The target is a PPC domain-containing protein from Daucus carota subsp. sativus.

Target sequence: MNNSGISSKKGPSKPRGRPRGSKNRPKQEPKRENMAIKPVTLEVPVGVDIIDWVTNFAKSNQVCIAVTTGFGVVSRAVLTNVLSQAPHEEYKEYLAVNNFSGTYVFPPLAQATLSFFNAALSRVNGQLIGGAAFRMVTMGKVVLSAYVFRNPHVFTA

Starting binder: SKEEKKRKKEIRKLIKRAKRVLKKAKNELIKYALYALIFNLYFQLEQGASNLSGYYYAIKKFAKMN

In silico complex, binder last:
Amino acid sequence: MNNSGISSKKGPSKPRGRPRGSKNRPKQEPKRENMAIKPVTLEVPVGVDIIDWVTNFAKSNQVCIAVTTGFGVVSRAVLTNVLSQAPHEEYKEYLAVNNFSGTYVFPPLAQATLSFFNAALSRVNGQLIGGAAFRMVTMGKVVLSAYVFRNPHVFTA
Amino acid sequence: SKEEKKRKKEIRKLIKRAKRVLKKAKNELIKYALYALIFNLYFQLEQGASNLSGYYYAIKKFAKMN
């Protein structure tokens, strides 16, 4: 299975019951075949926070989602300034989305938010801004390309 | 092309940083979040955006949550 490049996996200490077929495999990252990765296109309606939309989609379908691209226009964005300890900054203006990417990991959501989103945006005057995104409210329809997959570690404590 | 090489170098640096955090991670959900982040970085390597500063933020966040 996935022995080649990985040198330490002898003697796992706790196998649980064994499914049929015994494809129990190394877990690092299920090799590409063990992750059912499906491409999806999400269209975010006007006037909606993209991050809420993606998050709600993932929760409703009980999937993890990796957003790889996003294009459109927003009228409000809340980004962190990533210089080290910069606070969030809010932009209330039209911003072109040059790209939007990130990941939402679906656990049963206890408390931790295992998600992040990144935005690369342009102001009307051409100035480029970006950073970790916390709010992005659409002005027009925003189209996202993404991949959905299941979290193989959903059953850990 | 020079800008493209600089962008790819930055992405590879992010991947390396994320992998270091992953090696030290003890929480399985944090490991999976880092795997998913690295997956997205490999995608950005081929198709990349110009601003990736949110990835630095995410890697630091996940390291602290571990």

However plausible they seem, the structures and binding effects described here are computed predictions, not measurements.

Does p.Ala33Glu/p.Tyr35Arg/p.Tyr57Arg improve, impair or maintain binding? It likely impairs it severely, and the starting design remains the reference. Binder Ala33, in helix 2, grazes target Val105 and Leu114, Tyr35 has no steady partner, and Tyr57, in helix 3, rests on target Thr80, Ala132 and Phe134. The mutant cannot be placed reliably, perhaps because these largely nonpolar patches accept charge poorly.

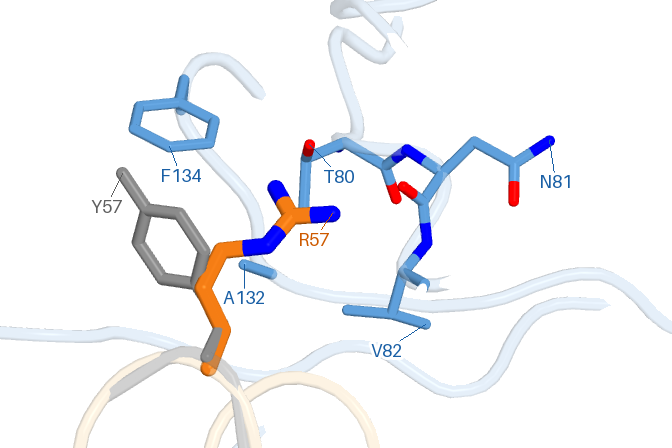
Binder p.Tyr57Arg, overlaid on the earlier pose near target Thr80, Ala132 and Phe134, with the old side chain gray, the new one orange and target residues blue. Each close-up shows one of several predicted models, with close polar atoms joined by dashes; the description keeps to bonds found in a majority of the models.

Could p.Tyr35Trp/p.Ala36Glu cost the binder some of its grip? Yes, the predicted grip loosens greatly, and no dependable pose emerges. Binder Ala36 sits against target Thr103 and Phe149, where a longer, charged side chain may not fit, although the tryptophan could contribute too.

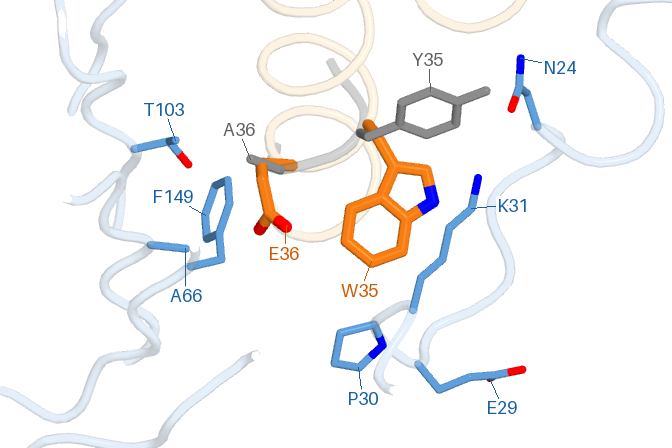
Binder p.Tyr35Trp/p.Ala36Glu, with target Pro30, Thr103 and Phe149.

Does p.Asn40His/p.Lys60Leu make the binder less effective? Yes, far less, by prediction. Binder Asn40 hydrogen-bonds to the backbone of target Val67 and Gly102, whereas histidine only leans on target Ala66, Ser101 and Gly102. Nearby, binder Phe39, Phe43 and Gln44 also lose contacts, suggesting that the rigid ring fits badly. Binder position 60 stays unengaged.

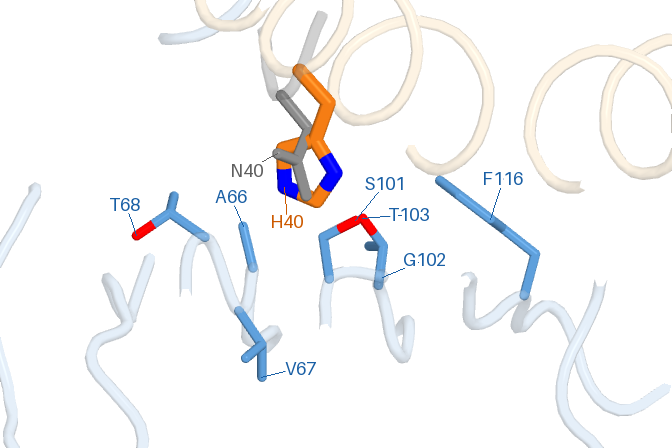
Binder p.Asn40His, with target Ala66, Val67, Ser101 and Gly102.

Is p.Glu28Pro/p.Tyr32Val deleterious to binding? No, it is predicted to be advantageous, and this mutant becomes the reference. Binder Pro28 keeps the contact with target His153 and may steady the start of helix 2. Binder Val32 gives up tyrosine's wider reach, including a hydrogen bond to the target Arg150 backbone, but retains target Phe149 and Pro152 and adds Val105. A compact hydrophobe may suit this patch, though either mutation could account for the gain.

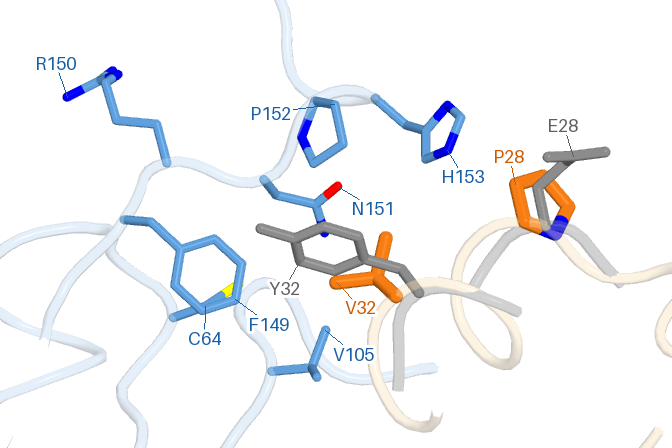
Binder p.Glu28Pro/p.Tyr32Val, with target Val105, Phe149, Pro152 and His153.

What should we expect of p.Val32Ala/p.Lys61Glu? It likely impairs binding. Binder Ala32 still reaches target Pro152 but falls short of Val105 and Phe149. In helix 3, binder Glu61 cannot donate the hydrogen bond that lysine offers the target Ser115 backbone. Both losses plausibly matter.

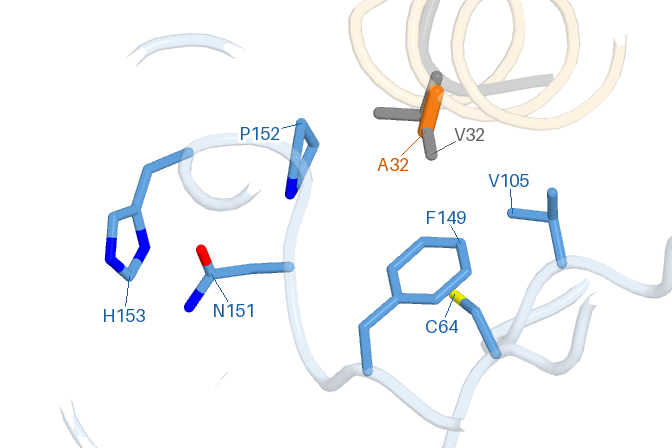
Binder p.Val32Ala, with target Val105, Phe149 and Pro152.

Could p.Leu29Val/p.Ile30Phe/p.Tyr55Phe weaken the hold on the target? Yes, the modelled hold loosens. Binder positions 29 and 30 still meet target Leu109 and Leu114, respectively. Binder Phe55 stays on target Phe116 and Asn118 but lacks the hydroxyl that bonds to Ser101. That is one possible cause, alongside lost packing by binder Val32 and Phe62.

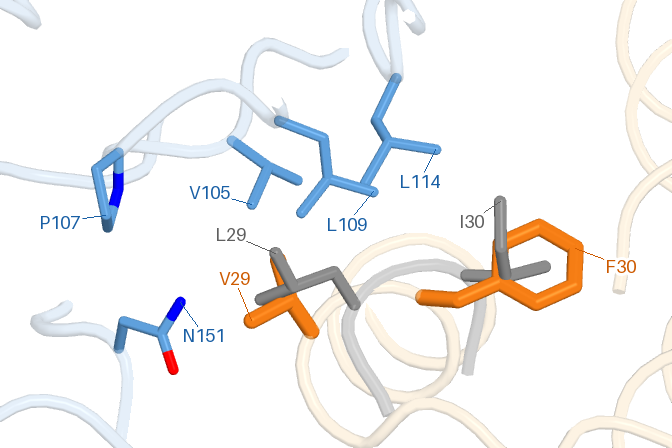
Binder p.Leu29Val/p.Ile30Phe, with target Leu109 and Leu114.

Does p.Gln44His/p.Lys60Glu render the binder less effective? No, it is computed to be more effective, and both mutations join the reference. Binder position 44 trades hydrogen bonds with target Asn99 and the Thr68 backbone for one with Ser101, which may be better placed. Binder Glu60 has no steady partner but could help indirectly by tempering the binder's positive charge.

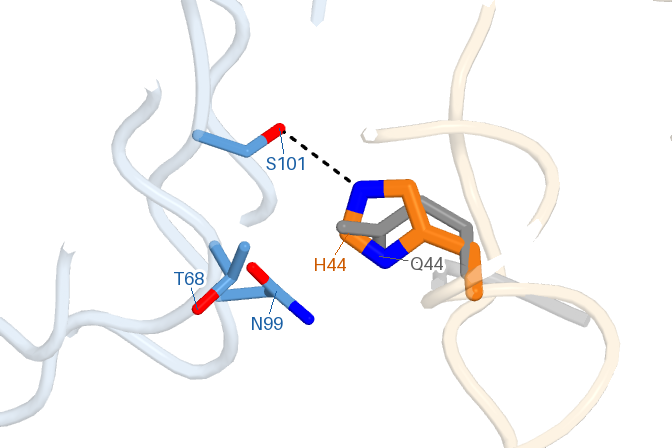
Binder p.Gln44His, with target Thr68, Asn99 and Ser101.

Is p.Leu29Tyr/p.Gly54Trp/p.Tyr57Met harmful to binding? Yes, the prediction is much worse, with no trustworthy placement. Binder Gly54 lies close enough to hydrogen-bond through its backbone to target Asn118, so tryptophan may simply lack room. The mutant also alters the binder residues resting on target Leu109 and Phe134, so the cause remains uncertain.

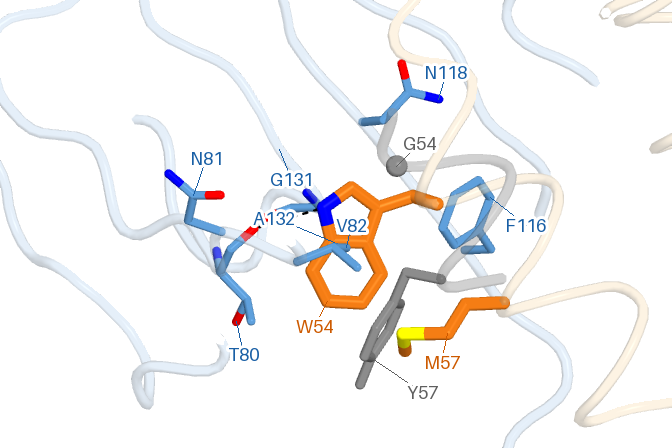
Binder p.Gly54Trp/p.Tyr57Met, with target Asn118, Gly131 and Ala132.

Will p.Asn27Asp/p.Leu37Met/p.Lys61Ala raise, lower or preserve affinity? It likely lowers it sharply. Binder loop position 27 still just brushes target Leu109, and binder Met37 keeps leucine's partner, target Phe116. Binder Ala61 forfeits the bond to the target Ser115 backbone, and binder Asn51 leaves target Ala120. These modest changes do not fully explain so large a drop.

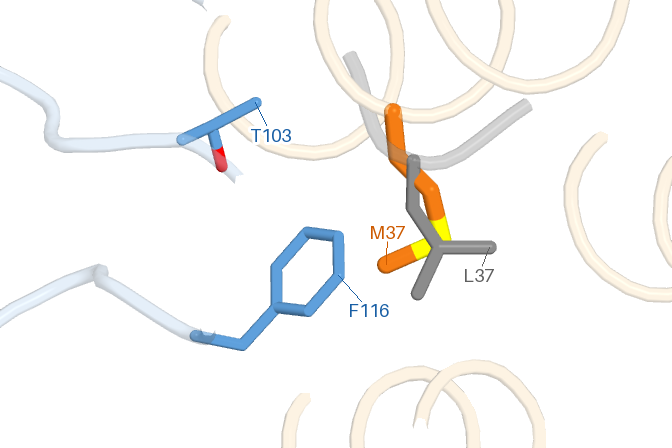
Binder p.Leu37Met, with target Thr103 and Phe116.

Could p.Leu29Val/p.Asn51His cost some grip? Yes, the grip is expected to slacken. Binder Val29 keeps target Leu109 and adds Leu114. In the loop before helix 3, binder His51 retains its backbone bond to target Asn118 and picks up Leu128, but loses asparagine's bond to the Ile129 backbone. Extra packing may not repay that loss, though Val29 has now appeared in two poorer mutants.

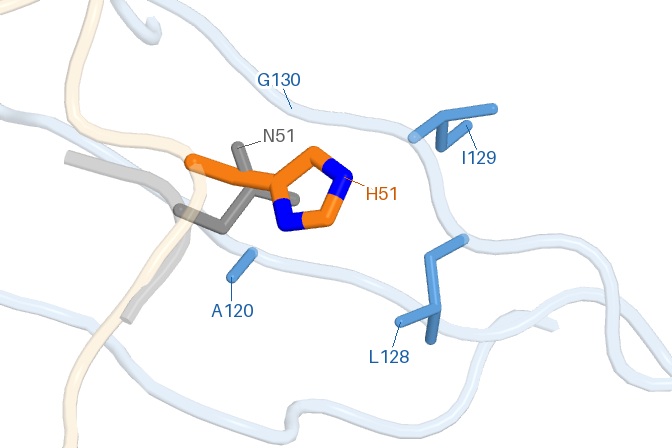
Binder p.Asn51His, with target Ala120, Leu128 and Ile129.

Does p.Phe39Trp/p.Asn40Leu/p.Ala58Gly leave the binder less effective? No, it is predicted to be more effective, and this becomes the reference. Binder Trp39 keeps target Ala66 and Tyr147 and extends to Thr68. Binder Leu40 exchanges hydrogen bonds for packing on target Ala66, Thr68, Gly102 and Thr103, while binder Gly58 nearly lets go of target Phe116. Nonpolar coverage of these small strand residues may be the benefit, but no mutation is tested alone.

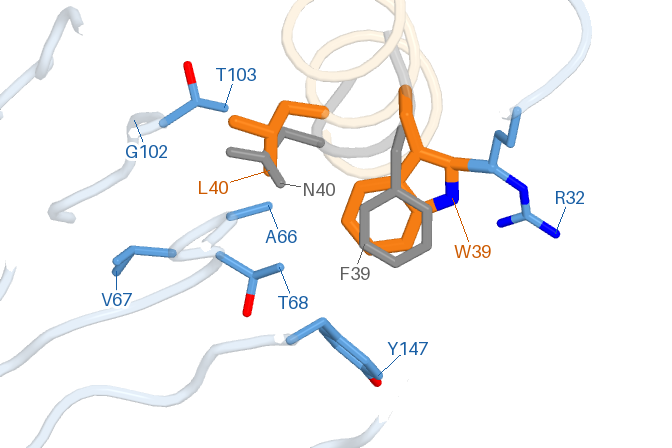
Binder p.Phe39Trp/p.Asn40Leu, with target Ala66, Thr68, Gly102, Thr103 and Tyr147.

Is p.Lys19Ala/p.Tyr35Arg deleterious? No, it is about neutral in the prediction, so the reference stands. Both positions previously lack steady partners. Now binder Ala19, in helix 1, touches target Pro30, and binder Arg35 forms a salt bridge with target Glu33, while binder Val32 loses target Phe149. The tolerance of Arg35 here suggests that the first mutant's trouble lies at binder position 33 or 57.

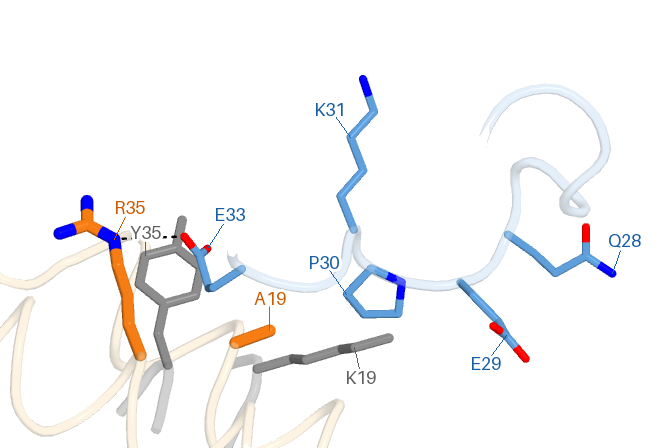
Binder p.Lys19Ala/p.Tyr35Arg, with target Pro30 and Glu33.

Does p.Leu37His/p.Tyr42Ala help, hurt or maintain binding? It likely hurts a great deal. Binder His37 still meets target Phe116, but a polar ring may cover it less well than leucine. Binder position 42 has no steady target contact either way, though removing its ring could disturb the fold. Binder His44 also loses its bond to target Ser101.

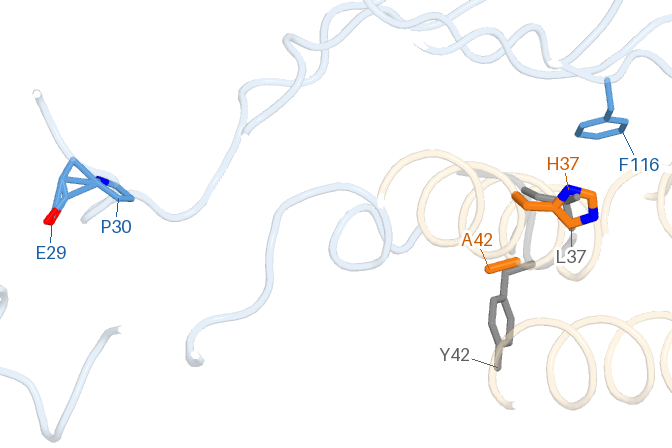
Binder p.Leu37His/p.Tyr42Ala, with target Glu29, Pro30 and Phe116.

Could p.Leu29Tyr/p.Tyr35Phe/p.Leu52Ala loosen the grip? Yes, the computed grip is weaker. Binder Tyr29 spreads from target Leu109 to Pro107 and His153, Phe35 stays unengaged, and loop residue Ala52 loses a faint touch on target Asn118. Meanwhile binder Leu40 leaves target Ala66 and Thr103, and His44 leaves target Ser101. Gains at the edge may come at the centre's expense.

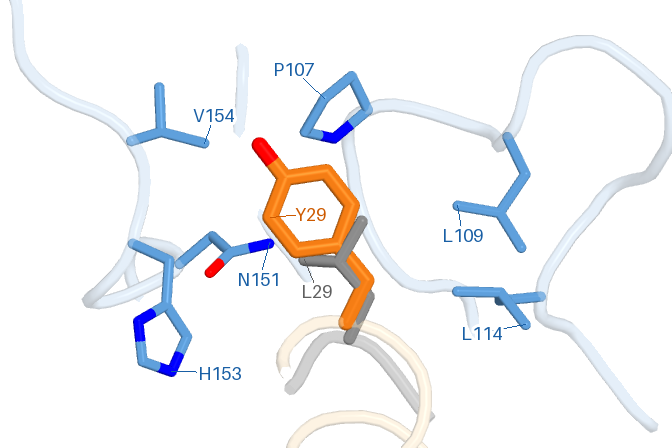
Binder p.Leu29Tyr, with target Pro107, Leu109 and His153.

Does p.Tyr55Trp/p.Phe62Arg reduce the binder's effectiveness? Yes, drastically in the model, where its position becomes uncertain. Binder Tyr55 bonds to target Ser101 while packing on Phe116 and Asn118, and binder Phe62 covers target Leu114, Ser115 and Phe116. Tryptophan removes the hydroxyl and arginine brings charge to a greasy patch, so either could undermine helix 3.

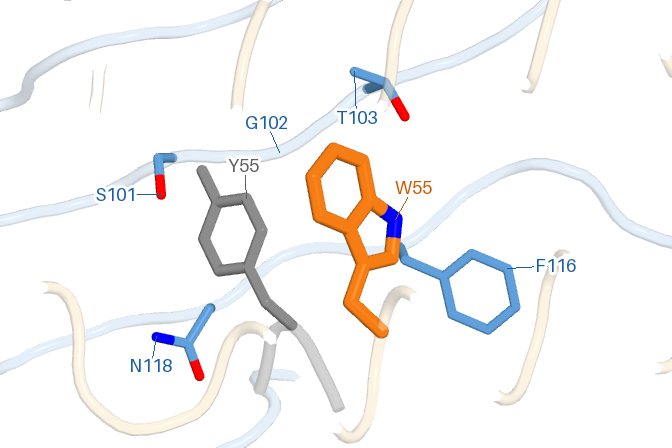
Binder p.Tyr55Trp, with target Ser101, Phe116 and Asn118.

Is p.Tyr35Lys/p.Tyr56Glu detrimental? No, predicted binding is about the same, and the reference is retained. Neither binder position holds the target steadily before or after, which probably explains why both accept charge. Binder Val32 again loses target Phe149, without evident cost.

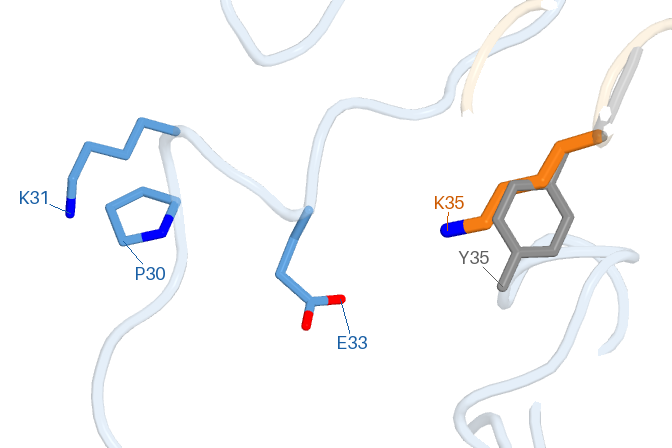
Binder p.Tyr35Lys, with target Pro30, Lys31 and Glu33.

How does p.Leu29Glu/p.Leu37Lys affect binding? It likely impairs it badly, leaving no credible pose. The binder's two leucines rest on target Leu109 and Phe116, respectively. Burying charges against these hydrophobic partners would mean shedding water with little in return.

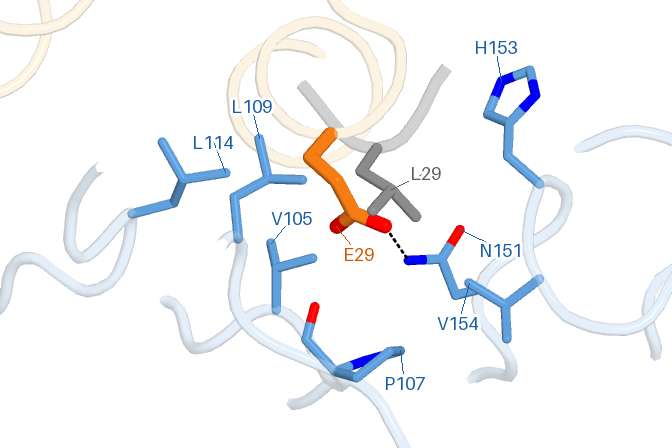
Binder p.Leu29Glu, with target Pro107, Leu109 and Leu114.

Could p.Lys19Arg/p.Leu37Gln/p.Leu40Gln cost the binder its hold? Yes, the predicted hold is far weaker, and the docking is unresolved. Binder Lys19 has no steady partner, so suspicion falls on the polar amides replacing leucines against target Phe116 and around target Ala66 and Thr103. Binder position 40 accepts asparagine in earlier references, however, so polarity alone is unlikely to be the problem there.

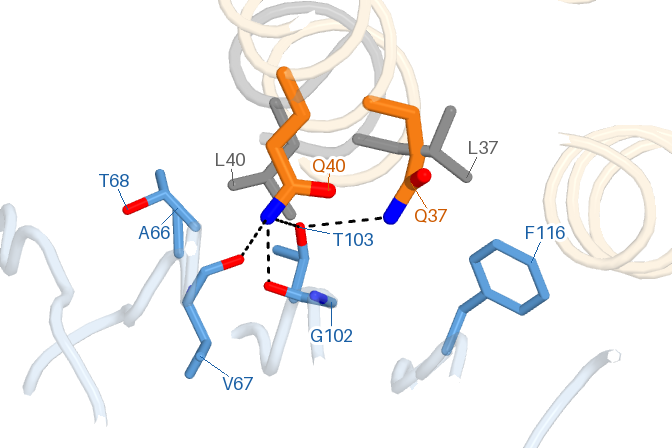
Binder p.Leu37Gln/p.Leu40Gln, with target Ala66, Thr68, Thr103 and Phe116.

Does p.Lys19Val/p.Tyr35Asn/p.Ser53Glu make for a less effective binder? Yes, according to the prediction. Binder positions 19 and 35 remain unengaged. In helix 3, binder Ser53 skims target Asn118, Gly130 and Gly131, whereas glutamate presses on target Val82 and Gly131 without a charged partner. That may be unfavorable, and although binder Asn51 gains hydrogen bonds, His44 loses its bond to target Ser101.

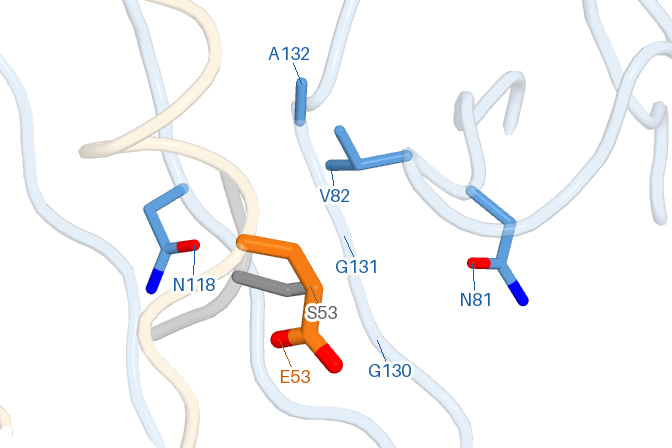
Binder p.Ser53Glu, with target Val82, Asn118, Gly130 and Gly131.

The best design overall carries p.Glu28Pro/p.Tyr32Val/p.Phe39Trp/p.Asn40Leu/p.Gln44His/p.Ala58Gly/p.Lys60Glu. It is predicted to bind far better than the start, with a confidently modelled interface.

Final binder: SKEEKKRKKEIRKLIKRAKRVLKKAKNPLIKVALYALIWLLYFHLEQGASNLSGYYYGIEKFAKMN

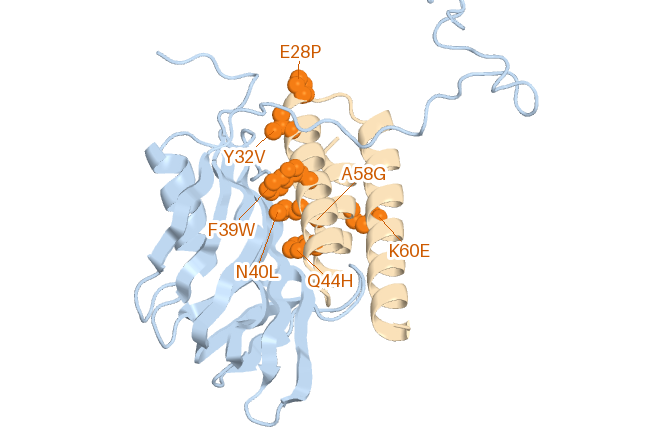
The final complex, with the target pale blue, the binder pale orange and side chains that differ from the start as orange spheres.

What, then, does this target want? The predictions favor a largely nonpolar helix 2 laid across its strands. On the binder, that means Pro28 against target His153, Leu29 against target Leu109, a compact Val32 by target Val105, and a small Ala36 over target Thr103 and Phe149. Binder Trp39, Leu40 and Phe43 gather around target Thr68, while Leu37, Tyr55 and Phe62 cover target Phe116, with Tyr57 and Met65 extending the packing. Every mutant replacing Leu29 or Leu37 is predicted to bind worse, though always with other mutations present.

The predictions also favor well-placed hydrogen bonds: binder His44 and Tyr55 to target Ser101, Asn51 and Gly54 to target Asn118 through their backbones, and Asn51 and Lys61 to the target backbone. They disfavor charge on the hydrophobic face, bulk at binder positions 36, 53 and 54, and the removal of those bonding groups. Charge appears better placed at binder positions 35, 56 and 60, where little packing is at stake.